Mutating a minibinder against the alpha-glucosidase SusB

Target, alpha-glucosidase SusB from Sphingobacteriaceae: MHTTLVKQLALYVTMYSPLQMAADLPENYEAHQDAFQFIKDVGVDWDDTKILEAEPGDYITIARKEKGKANWFIGAITDENSRQSLISLSFLDKGKKYATIIYKDGKDADWKTNPEAYTIEKRIVTSSSTLKLNLAKGGGAAISLIPVR

Starting minibinder: MSVEEKLEKLFKKFGIILDFKPRYFLKHPEEFVKEFSDEQFKRFFGMDPSQFIKEVEKILKEN

The two are predicted to dock like this:
Amino acid sequence: MHTTLVKQLALYVTMYSPLQMAADLPENYEAHQDAFQFIKDVGVDWDDTKILEAEPGDYITIARKEKGKANWFIGAITDENSRQSLISLSFLDKGKKYATIIYKDGKDADWKTNPEAYTIEKRIVTSSSTLKLNLAKGGGAAISLIPVR
Amino acid sequence: MSVEEKLEKLFKKFGIILDFKPRYFLKHPEEFVKEFSDEQFKRFFGMDPSQFIKEVEKILKEN
């Protein structure tokens, strides 16, 4: 598959249909349990969708709100070209803070030569925040945004 | 070092980036902690809420 590990996480958001994830964990799951936490956290059904960036055939960044909850998830994917994305979080509820985990392609990540390189960043963001995402070739970003009560 | 800088250093030690000034939201750390469930807090911060409150109060008391 022409994807980094992080792009595989992002596909759980960018694909419209709910995904079945429980019984089919990859062999590398134990080595990447921190990254695969996203799969455990991501919603399987949505009640809102925002297309934040898109160029058909090239790249897409989608935000989706988990059905019946205030949780948001963002998936960003690119093609064979690396890409830098600046994402406004202005779609978030004003006056709220969000505990946010960002799963990113790591340094020198590449779908062909270094597909499992990733980093994890924790932030507390608001609707005024902007995220800078560096997507590797064949890469992506996966983001969970959980409102603090 | 100012209270603001000490709080920013504390969050950097936790590995958490804040998109707002911590002193404004941490004047009453017990109220900040209540914005999370205890489970959410421990999972995100890696410590119990009571430990966090103690650390913040120590910084606030120094100034």
């Amino acid at each position: 598959m022409h994807t980094t590990l992080v792009k595989q996480l992002a596909l759980y958001v960018t694909m419209y249909s709910p995904l079945q994830m429980a019984a089919d964990l990859p062999e590398n799951y134990e080595a990447h349990q921190d990254a695969f936490q996203f799969i455990k956290d991501v919603g399987v059904d949505w009640d809102d969708t925002k297309i934040l960036e898109a160029e058909p055939g090239d790249y897409i960044t989608i935000a989706r709100k988990e059905k019946g909850k205030a949780n948001w998830f963002i998936g960003a994917i690119t093609d064979e070209n690396s890409r830098q994305s600046l994402i406004s979080l202005s779609f978030l509820d004003k006056g709220k803070k969000y505990a946010t985990i960002i799963y990113k392609d790591g340094k020198d990540a590449d779908w062909k030569t270094n597909p499992e390189a990733y980093t994890i960043e924790k932030r507390i963001v608001t609707s005024s925040s902007t995220l800078k995402l560096n997507l590797a070739k064949g890469g992506g970003a996966a983001i969970s945004l959980i409102p603090v009560r | 070092m100012s209270v603001e800088e000490k709080l920013e250093k504390l969050f950097k030690k936790f590995g958490i980036i804040l998109d707002f000034k911590p002193r404004y939201f941490l004047k009453h750390p017990e109220e900040f902690v209540k914005e999370f469930s205890d489970e959410q807090f421990k999972r995100f911060f890696g410590m119990d809420p009571s430990q966090f409150i103690k650390e913040v109060e120590k910084i606030l008391k120094e100034n």

Every structure and effect on binding reported here came from computation, not from an experiment.

1. The R43K mutant was predicted to bind about as well as the reference, meaning the best design so far, here the starting one. In binder helix 4, R43 had rested against target Q37 and formed a salt bridge with target D41, whereas lysine only grazed these residues and target K122. Elsewhere, binder F45 picked up target I124, while binder I16 lost target R123 and binder E35 lost target V148. The salt bridge seemed dispensable in this background, but with nothing gained, R43 stayed.

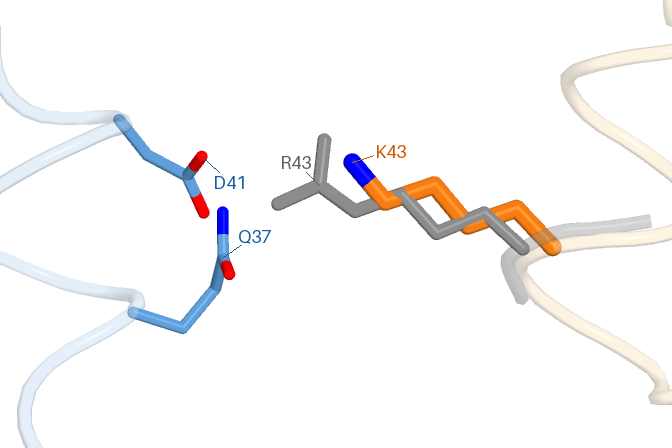
Close-up of R43K near target Q37 and D41, with the old side chain in gray, the new one in orange and target residues in blue. Here and below, any dashes link polar atoms that lie close in one sampled model; some don't hold up in repeat predictions, and the text doesn't count them.

2. Once H28N was in the sequence, predicted affinity was essentially unchanged. Neither histidine nor asparagine made lasting contact with the target from this binder loop, which probably explains why one polar side chain could stand in for the other. The mutation was not kept.

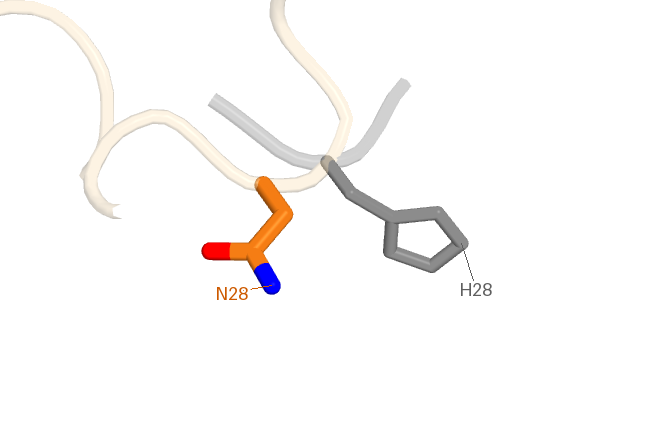
Close-up of H28N, with no target residue near enough to be drawn.

3. If I had to sum up the prediction for F44I briefly, it'd be "much worse". From binder helix 4, F44 had lain against target A99, T100, I101, K122 and I124, with its backbone hydrogen-bonded to K122. The mutant could not be placed reliably on the target. Isoleucine is hydrophobic too, so I inferred that this patch needed the broad aromatic ring, or that a beta-branched residue suited the helix poorly. F44 stayed.

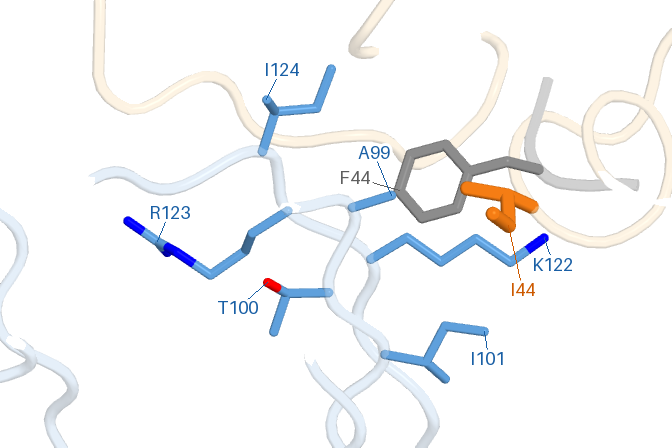
Close-up of F44I with target A99, T100, I101, K122, R123 and I124.

4. With F25Y+F32K, the modelled complex seemed far more loosely bound, and the pair was dropped. F25 in binder helix 2 had leaned on target K97, and F32 in helix 3 had just brushed target I124. No trustworthy binding mode remained. Adding a hydroxyl and a charge may have upset the binder's own hydrophobic packing, though neither mutation could be singled out.

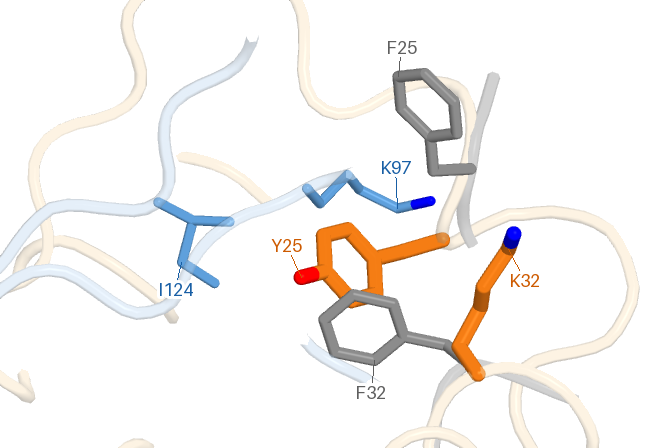
Close-up of F25Y+F32K, overlaid on the reference pose, with target K97 and I124.

5. E8D, compared with the reference, was predicted to preserve affinity. This position in binder helix 1 did not engage the target with either acid, and the mutation shortened the side chain while keeping its charge. Binder I16 lost its contact with target R123 at no evident cost. The starting design remained the reference.

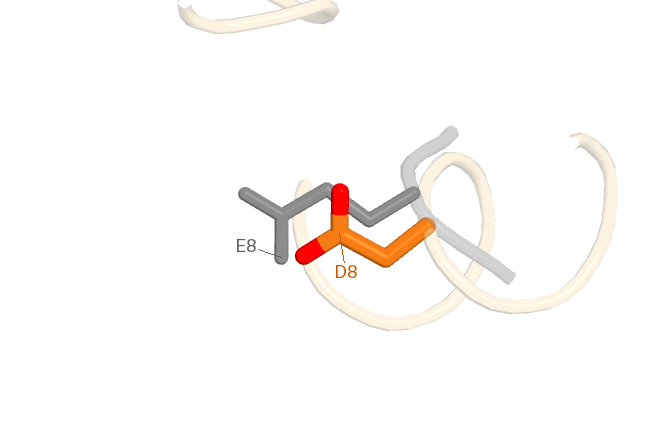
Close-up of E8D, with no target residue within drawing range.

6. The Y24E+Q40R mutant was a stronger predicted binder and became the new reference. Position 24 in binder helix 2 had no stable target contact before or after. In helix 4, Q40 had scarcely reached target I146, whereas R40 settled against it. Arginine's long aliphatic stem can cover a hydrophobic residue while its charged tip stays in water. That was a plausible source of the gain, but Y24E could have contributed too.

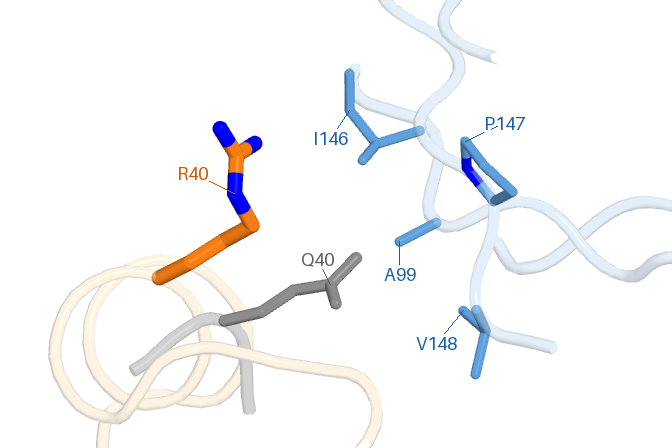
Close-up of Q40R with target A99, I146, P147 and V148.

7. Once I16E+L18Y+E35A+R43K was in the sequence, computed affinity was far lower, and the set was discarded. Binder loop residues I16 and L18 had both covered target I124, with I16 also meeting target R123. E35 in binder helix 3 had lain against target V148 and R149, and binder R43 had engaged target Q37, D41 and K122. The mutant had no dependable placement. A charge and a bulky polar ring beside the hydrophobic I124 looked unfavorable, but the blame could not be divided.

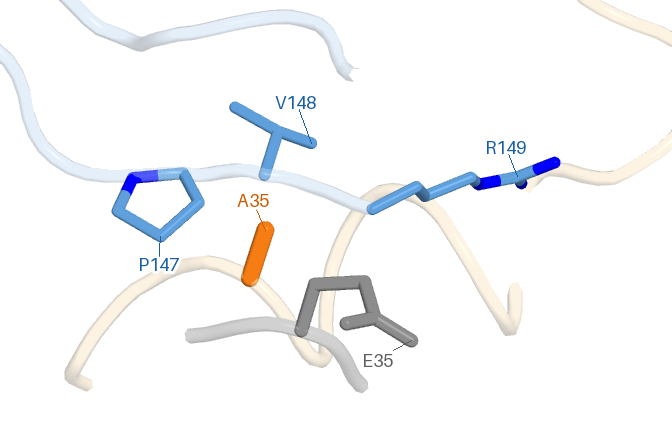
Close-up of E35A, overlaid on the reference pose, with target P147, V148 and R149.

8. With F20Y+R40Y, the predicted complex seemed much less tightly bound, so neither was kept. In the binder loop, Y20 retained the contacts of F20 with target K97 and I124 and added T126. In helix 4, Y40 retained target I146 and added D41 and I101. A backbone hydrogen bond to target K122 appeared at binder F14 and vanished at binder R43, and binder F25 lost target V148. The tyrosines may have nudged their neighbors out of position, so that touching more residues did not mean fitting better.

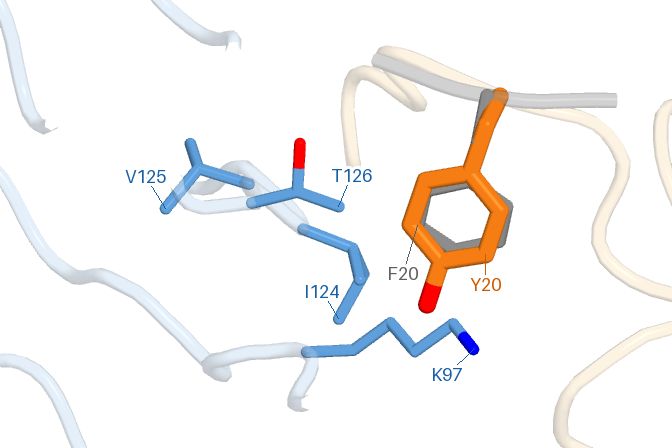
Close-up of F20Y with target K97, I124, V125 and T126.

9. E30K, compared with the reference, was predicted to reduce affinity, and E30 stayed. Neither residue held a contact with the target from this spot in binder helix 3, so the contacts did not explain the loss. Reversing the charge might have disturbed the binder's internal or longer-range electrostatics.

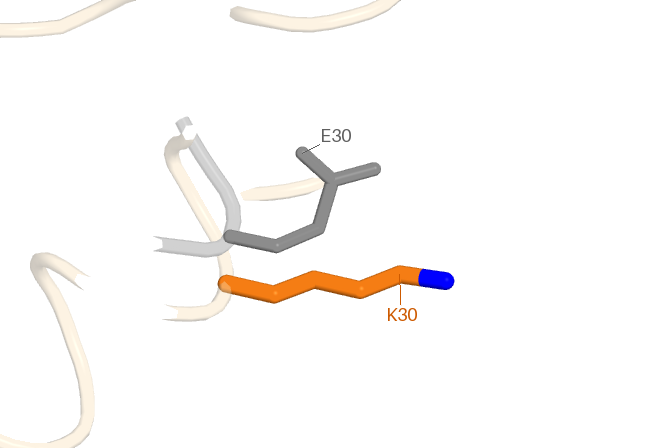
Close-up of E30K, with no target residue close enough to show.

10. The F14H mutant was computed to be a stronger binder than the reference and replaced it. Position 14 in binder helix 1 made no persistent target contact with either ring, but binder F32 now rested on target I124. The benefit was presumably indirect, with the smaller, more polar histidine perhaps letting the binder settle differently around I124.

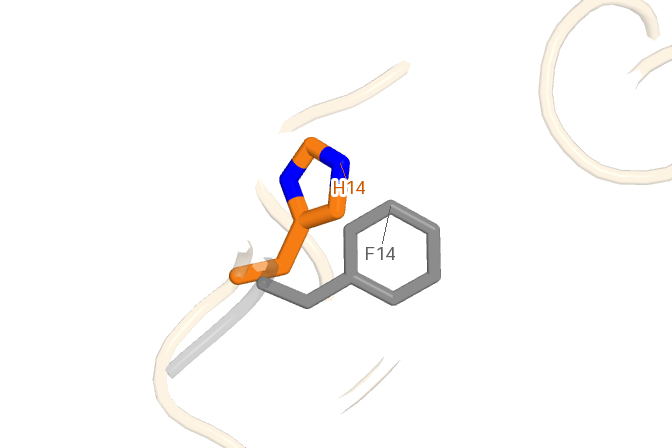
Close-up of F14H, with no target residue near enough to appear.

11. Once F11Q+L18A+F25Y+E35N was in the sequence, predicted affinity fell steeply, and the reference stood. Binder F11 in helix 1 and L18 in the loop had both pressed on target I124. Binder F25 and E35 had shared target V148 and R149, with F25 also reaching target K97. No convincing bound arrangement emerged. Polar glutamine and small alanine probably stripped hydrophobic cover from I124, although F25Y and E35N could also have hurt.

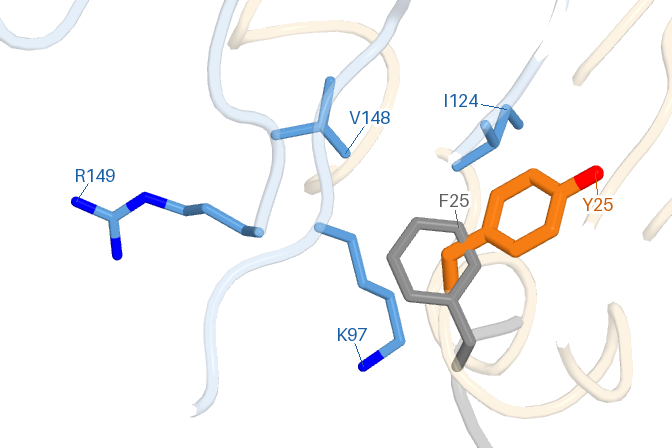
Close-up of F25Y with target K97, I124, V148 and R149.

12. In short, the prediction for I16V+L18P+F32Q+R43S was far worse, and the mutant was set aside. In the binder loop, V16 kept target K122 but not R123 or I124, and P18 gave up I124. Binder Q32 lost target I124 and V148, while S43 lost target Q37 and D41 and only skimmed K122. The binder shifted, and its I17 and D19 lost their backbone hydrogen bonds with target I124. New links from binder G15, K34 and E35 to target K122, R149 and K97, respectively, did not compensate. Proline restricts the backbone, so it may have spoiled the loop's pairing with the target strand.

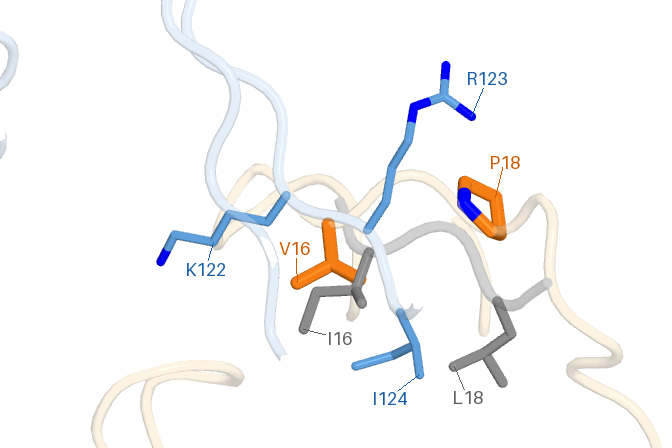
Close-up of I16V+L18P with target K122, R123 and I124.

13. With I16P+F45W, the modelled complex seemed far looser, and neither mutation went forward. Binder P16 still met target K122 and R123 but left I124, and W45 in helix 4 lacked even the slight contact F45 had made with I124. Binder F11 also came off I124, and the backbone bonds from binder I17 and D19 to it broke again. Gains elsewhere, including a salt bridge from binder R40 to target D41, were not enough. The repeated damage pointed toward proline in this loop, though it was never tested alone.

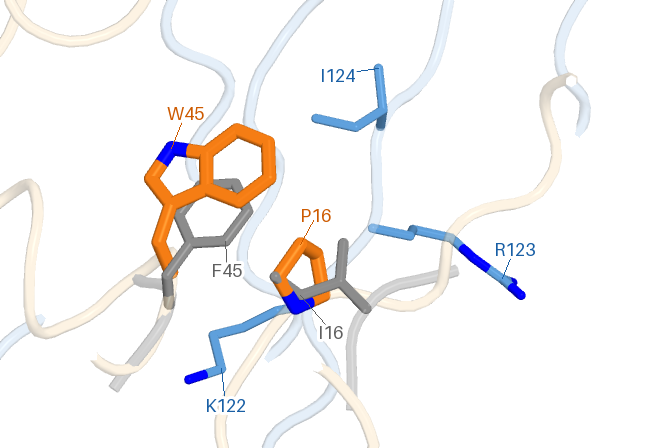
Close-up of I16P+F45W with target K122, R123 and I124.

14. S2T+I16V+E35Q+S50K, compared with the reference, was predicted to enhance affinity, and all of it was carried forward. Binder positions 2, near the N-terminus, and 50, in helix 5, had no regular target contact before or after. The smaller V16 gave up target K122 but kept R123 and I124. Q35 lay against target V148 and R149 as E35 had, suggesting that this contact needed no negative charge. The contacts offered no clear reason for the gain, and no single mutation could be credited.

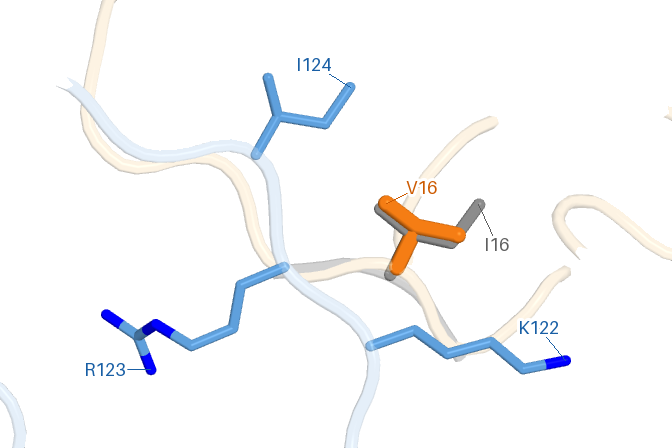
Close-up of I16V with target K122, R123 and I124.

15. The R43K mutant of this reference was a far weaker predicted binder, so R43 stayed. Lysine kept the backbone hydrogen bond to target K122 but lost target Q37. Binder V16 also left target R123, and binder F25 and F32 left target V148, while binder D19 gained packing against target S129. The salt bridge to target D41 was not at stake, since this reference already lacked it. Because the same mutation had been neutral in mutant 1, I inferred that arginine's value depended on the surrounding sequence.

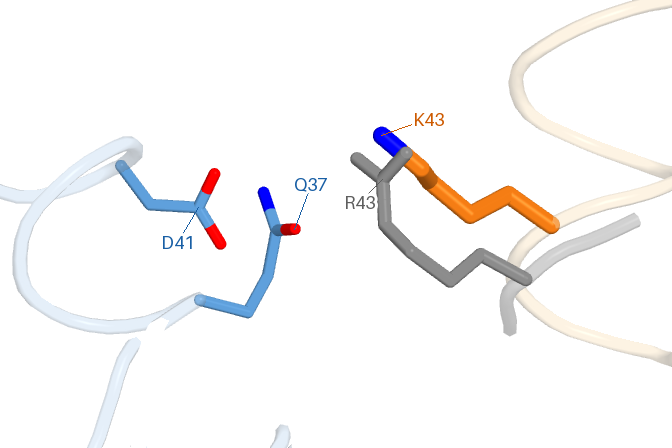
Close-up of R43K with target Q37 and D41.

16. Once D19L+F20Y+F36Y+R43K was in the sequence, expected affinity was much lower, and the set was rejected. Binder D19 had made a salt bridge with target R123, a hydrogen bond to S129 and a backbone bond with I124, while resting on V125. Also in binder loops, F20 had touched target K97, I124 and T126, and F36 had touched target A99 and V148. The mutant could not be positioned with any certainty. Leucine cannot replace aspartate's polar side-chain bonds, but R43K alone had already been very costly here.

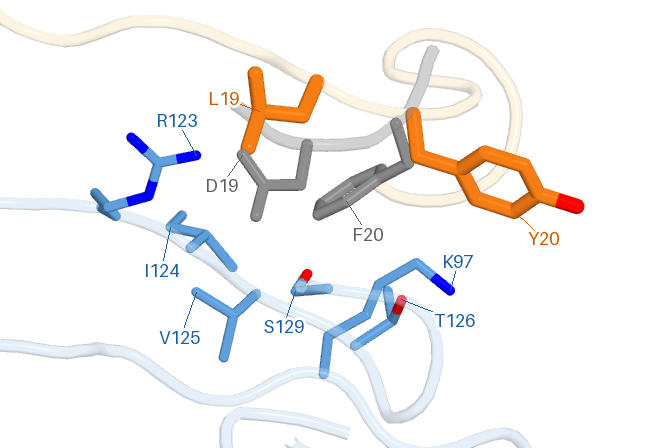
Close-up of D19L+F20Y, overlaid on the reference pose, with target K97, R123, I124, V125, T126 and S129.

17. If I had to sum up the prediction for K12R+R43K in a word, it'd be worse. Position 12 in binder helix 1 had no lasting target contact with either residue. Binder K43 again kept its backbone bond to target K122 and lost target Q37, while binder F20, F25 and R40 lost target T126, V148 and I146, respectively. The drop was milder than with R43K alone, for reasons the contacts left unclear. The reference did not change.

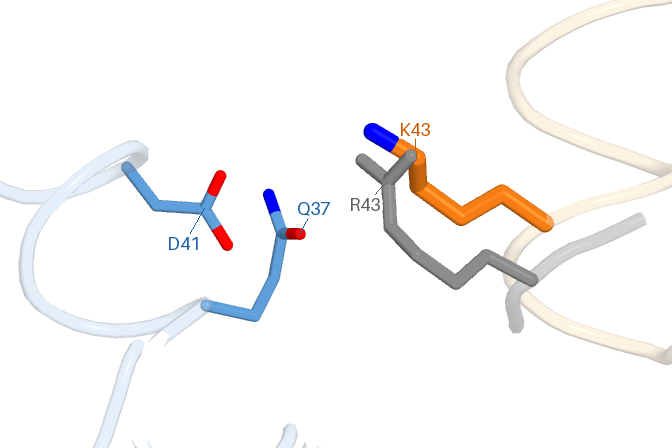
Close-up of R43K beside target Q37 and D41.

18. With D19N+F20Q+F32N+R43F, the computed complex seemed far more loosely bound, and none of the mutations was kept. Binder N19 merely rested on target I124, without aspartate's salt bridge or hydrogen bonds. Binder Q20 retained only target K97, now with a hydrogen bond, and N32 traded target I124 and V148 for a bond to the backbone of R149. Binder F43 kept arginine's contacts and added target D34 and I101. Binder V16 and L18 both came off I124. The new polar contacts were apparently a poor exchange for hydrophobic packing and the D19 network.

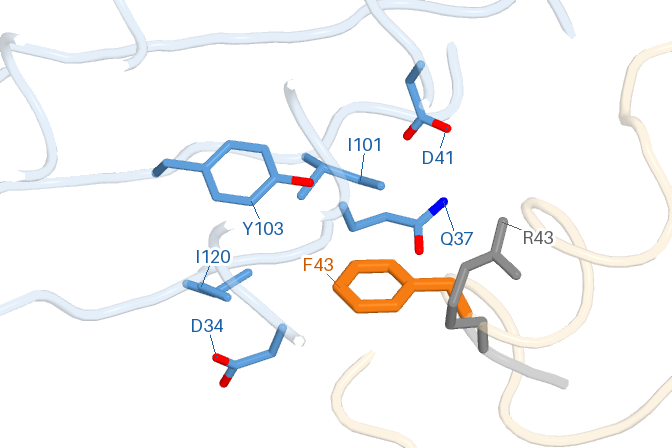
Close-up of R43F with target D34, Q37, D41, I101, Y103 and I120.

The best design overall was mutant 14, which carried S2T+F14H+I16V+Y24E+E35Q+Q40R+S50K relative to the start. It was predicted to bind far better than the starting design, and its interface was modelled with confidence.

Final sequence: MTVEEKLEKLFKKHGVILDFKPREFLKHPEEFVKQFSDERFKRFFGMDPKQFIKEVEKILKEN

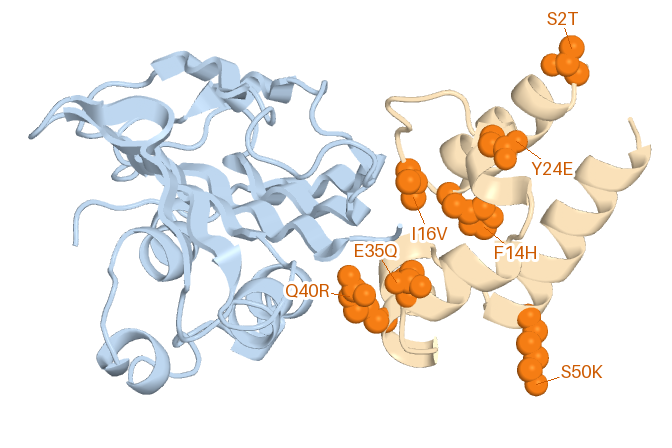
The whole final complex, with the target in pale blue, the binder in pale orange and the side chains that differ from the start as orange spheres.

For this target, the predictions favored a binder loop running alongside the strand from target E121 to V125. Binder I17 paired its backbone with target K122 and I124, while binder D19 paired with I124 and used its acidic side chain to reach target R123 and S129. Around that pairing, they favored hydrophobic cover for target I124, supplied by aliphatic residues at binder positions 16 and 18 and phenylalanines at 11, 20, 32 and 44. The evidence was most direct for F44, where even isoleucine was a very poor substitute.

Nearby, binder F25, F32, Q35 and F36 gathered around target V148, with either glutamate or glutamine fitting at position 35. The favored designs also had arginine at binder position 40, against target I146, and at 43, against target Q37.

The predictions argued against lysine at binder position 43 in the final background, and against a charge reversal at 30. They also disfavored proline at 16 or 18, loss of the aspartate at 19, and polar replacements in the hydrophobic cluster, including tyrosine at 20 or 25, though these were seen only in combinations. Positions without target contacts could still move predicted affinity either way, making them worth exploring while the strand pairing and the cover over target I124 stay intact.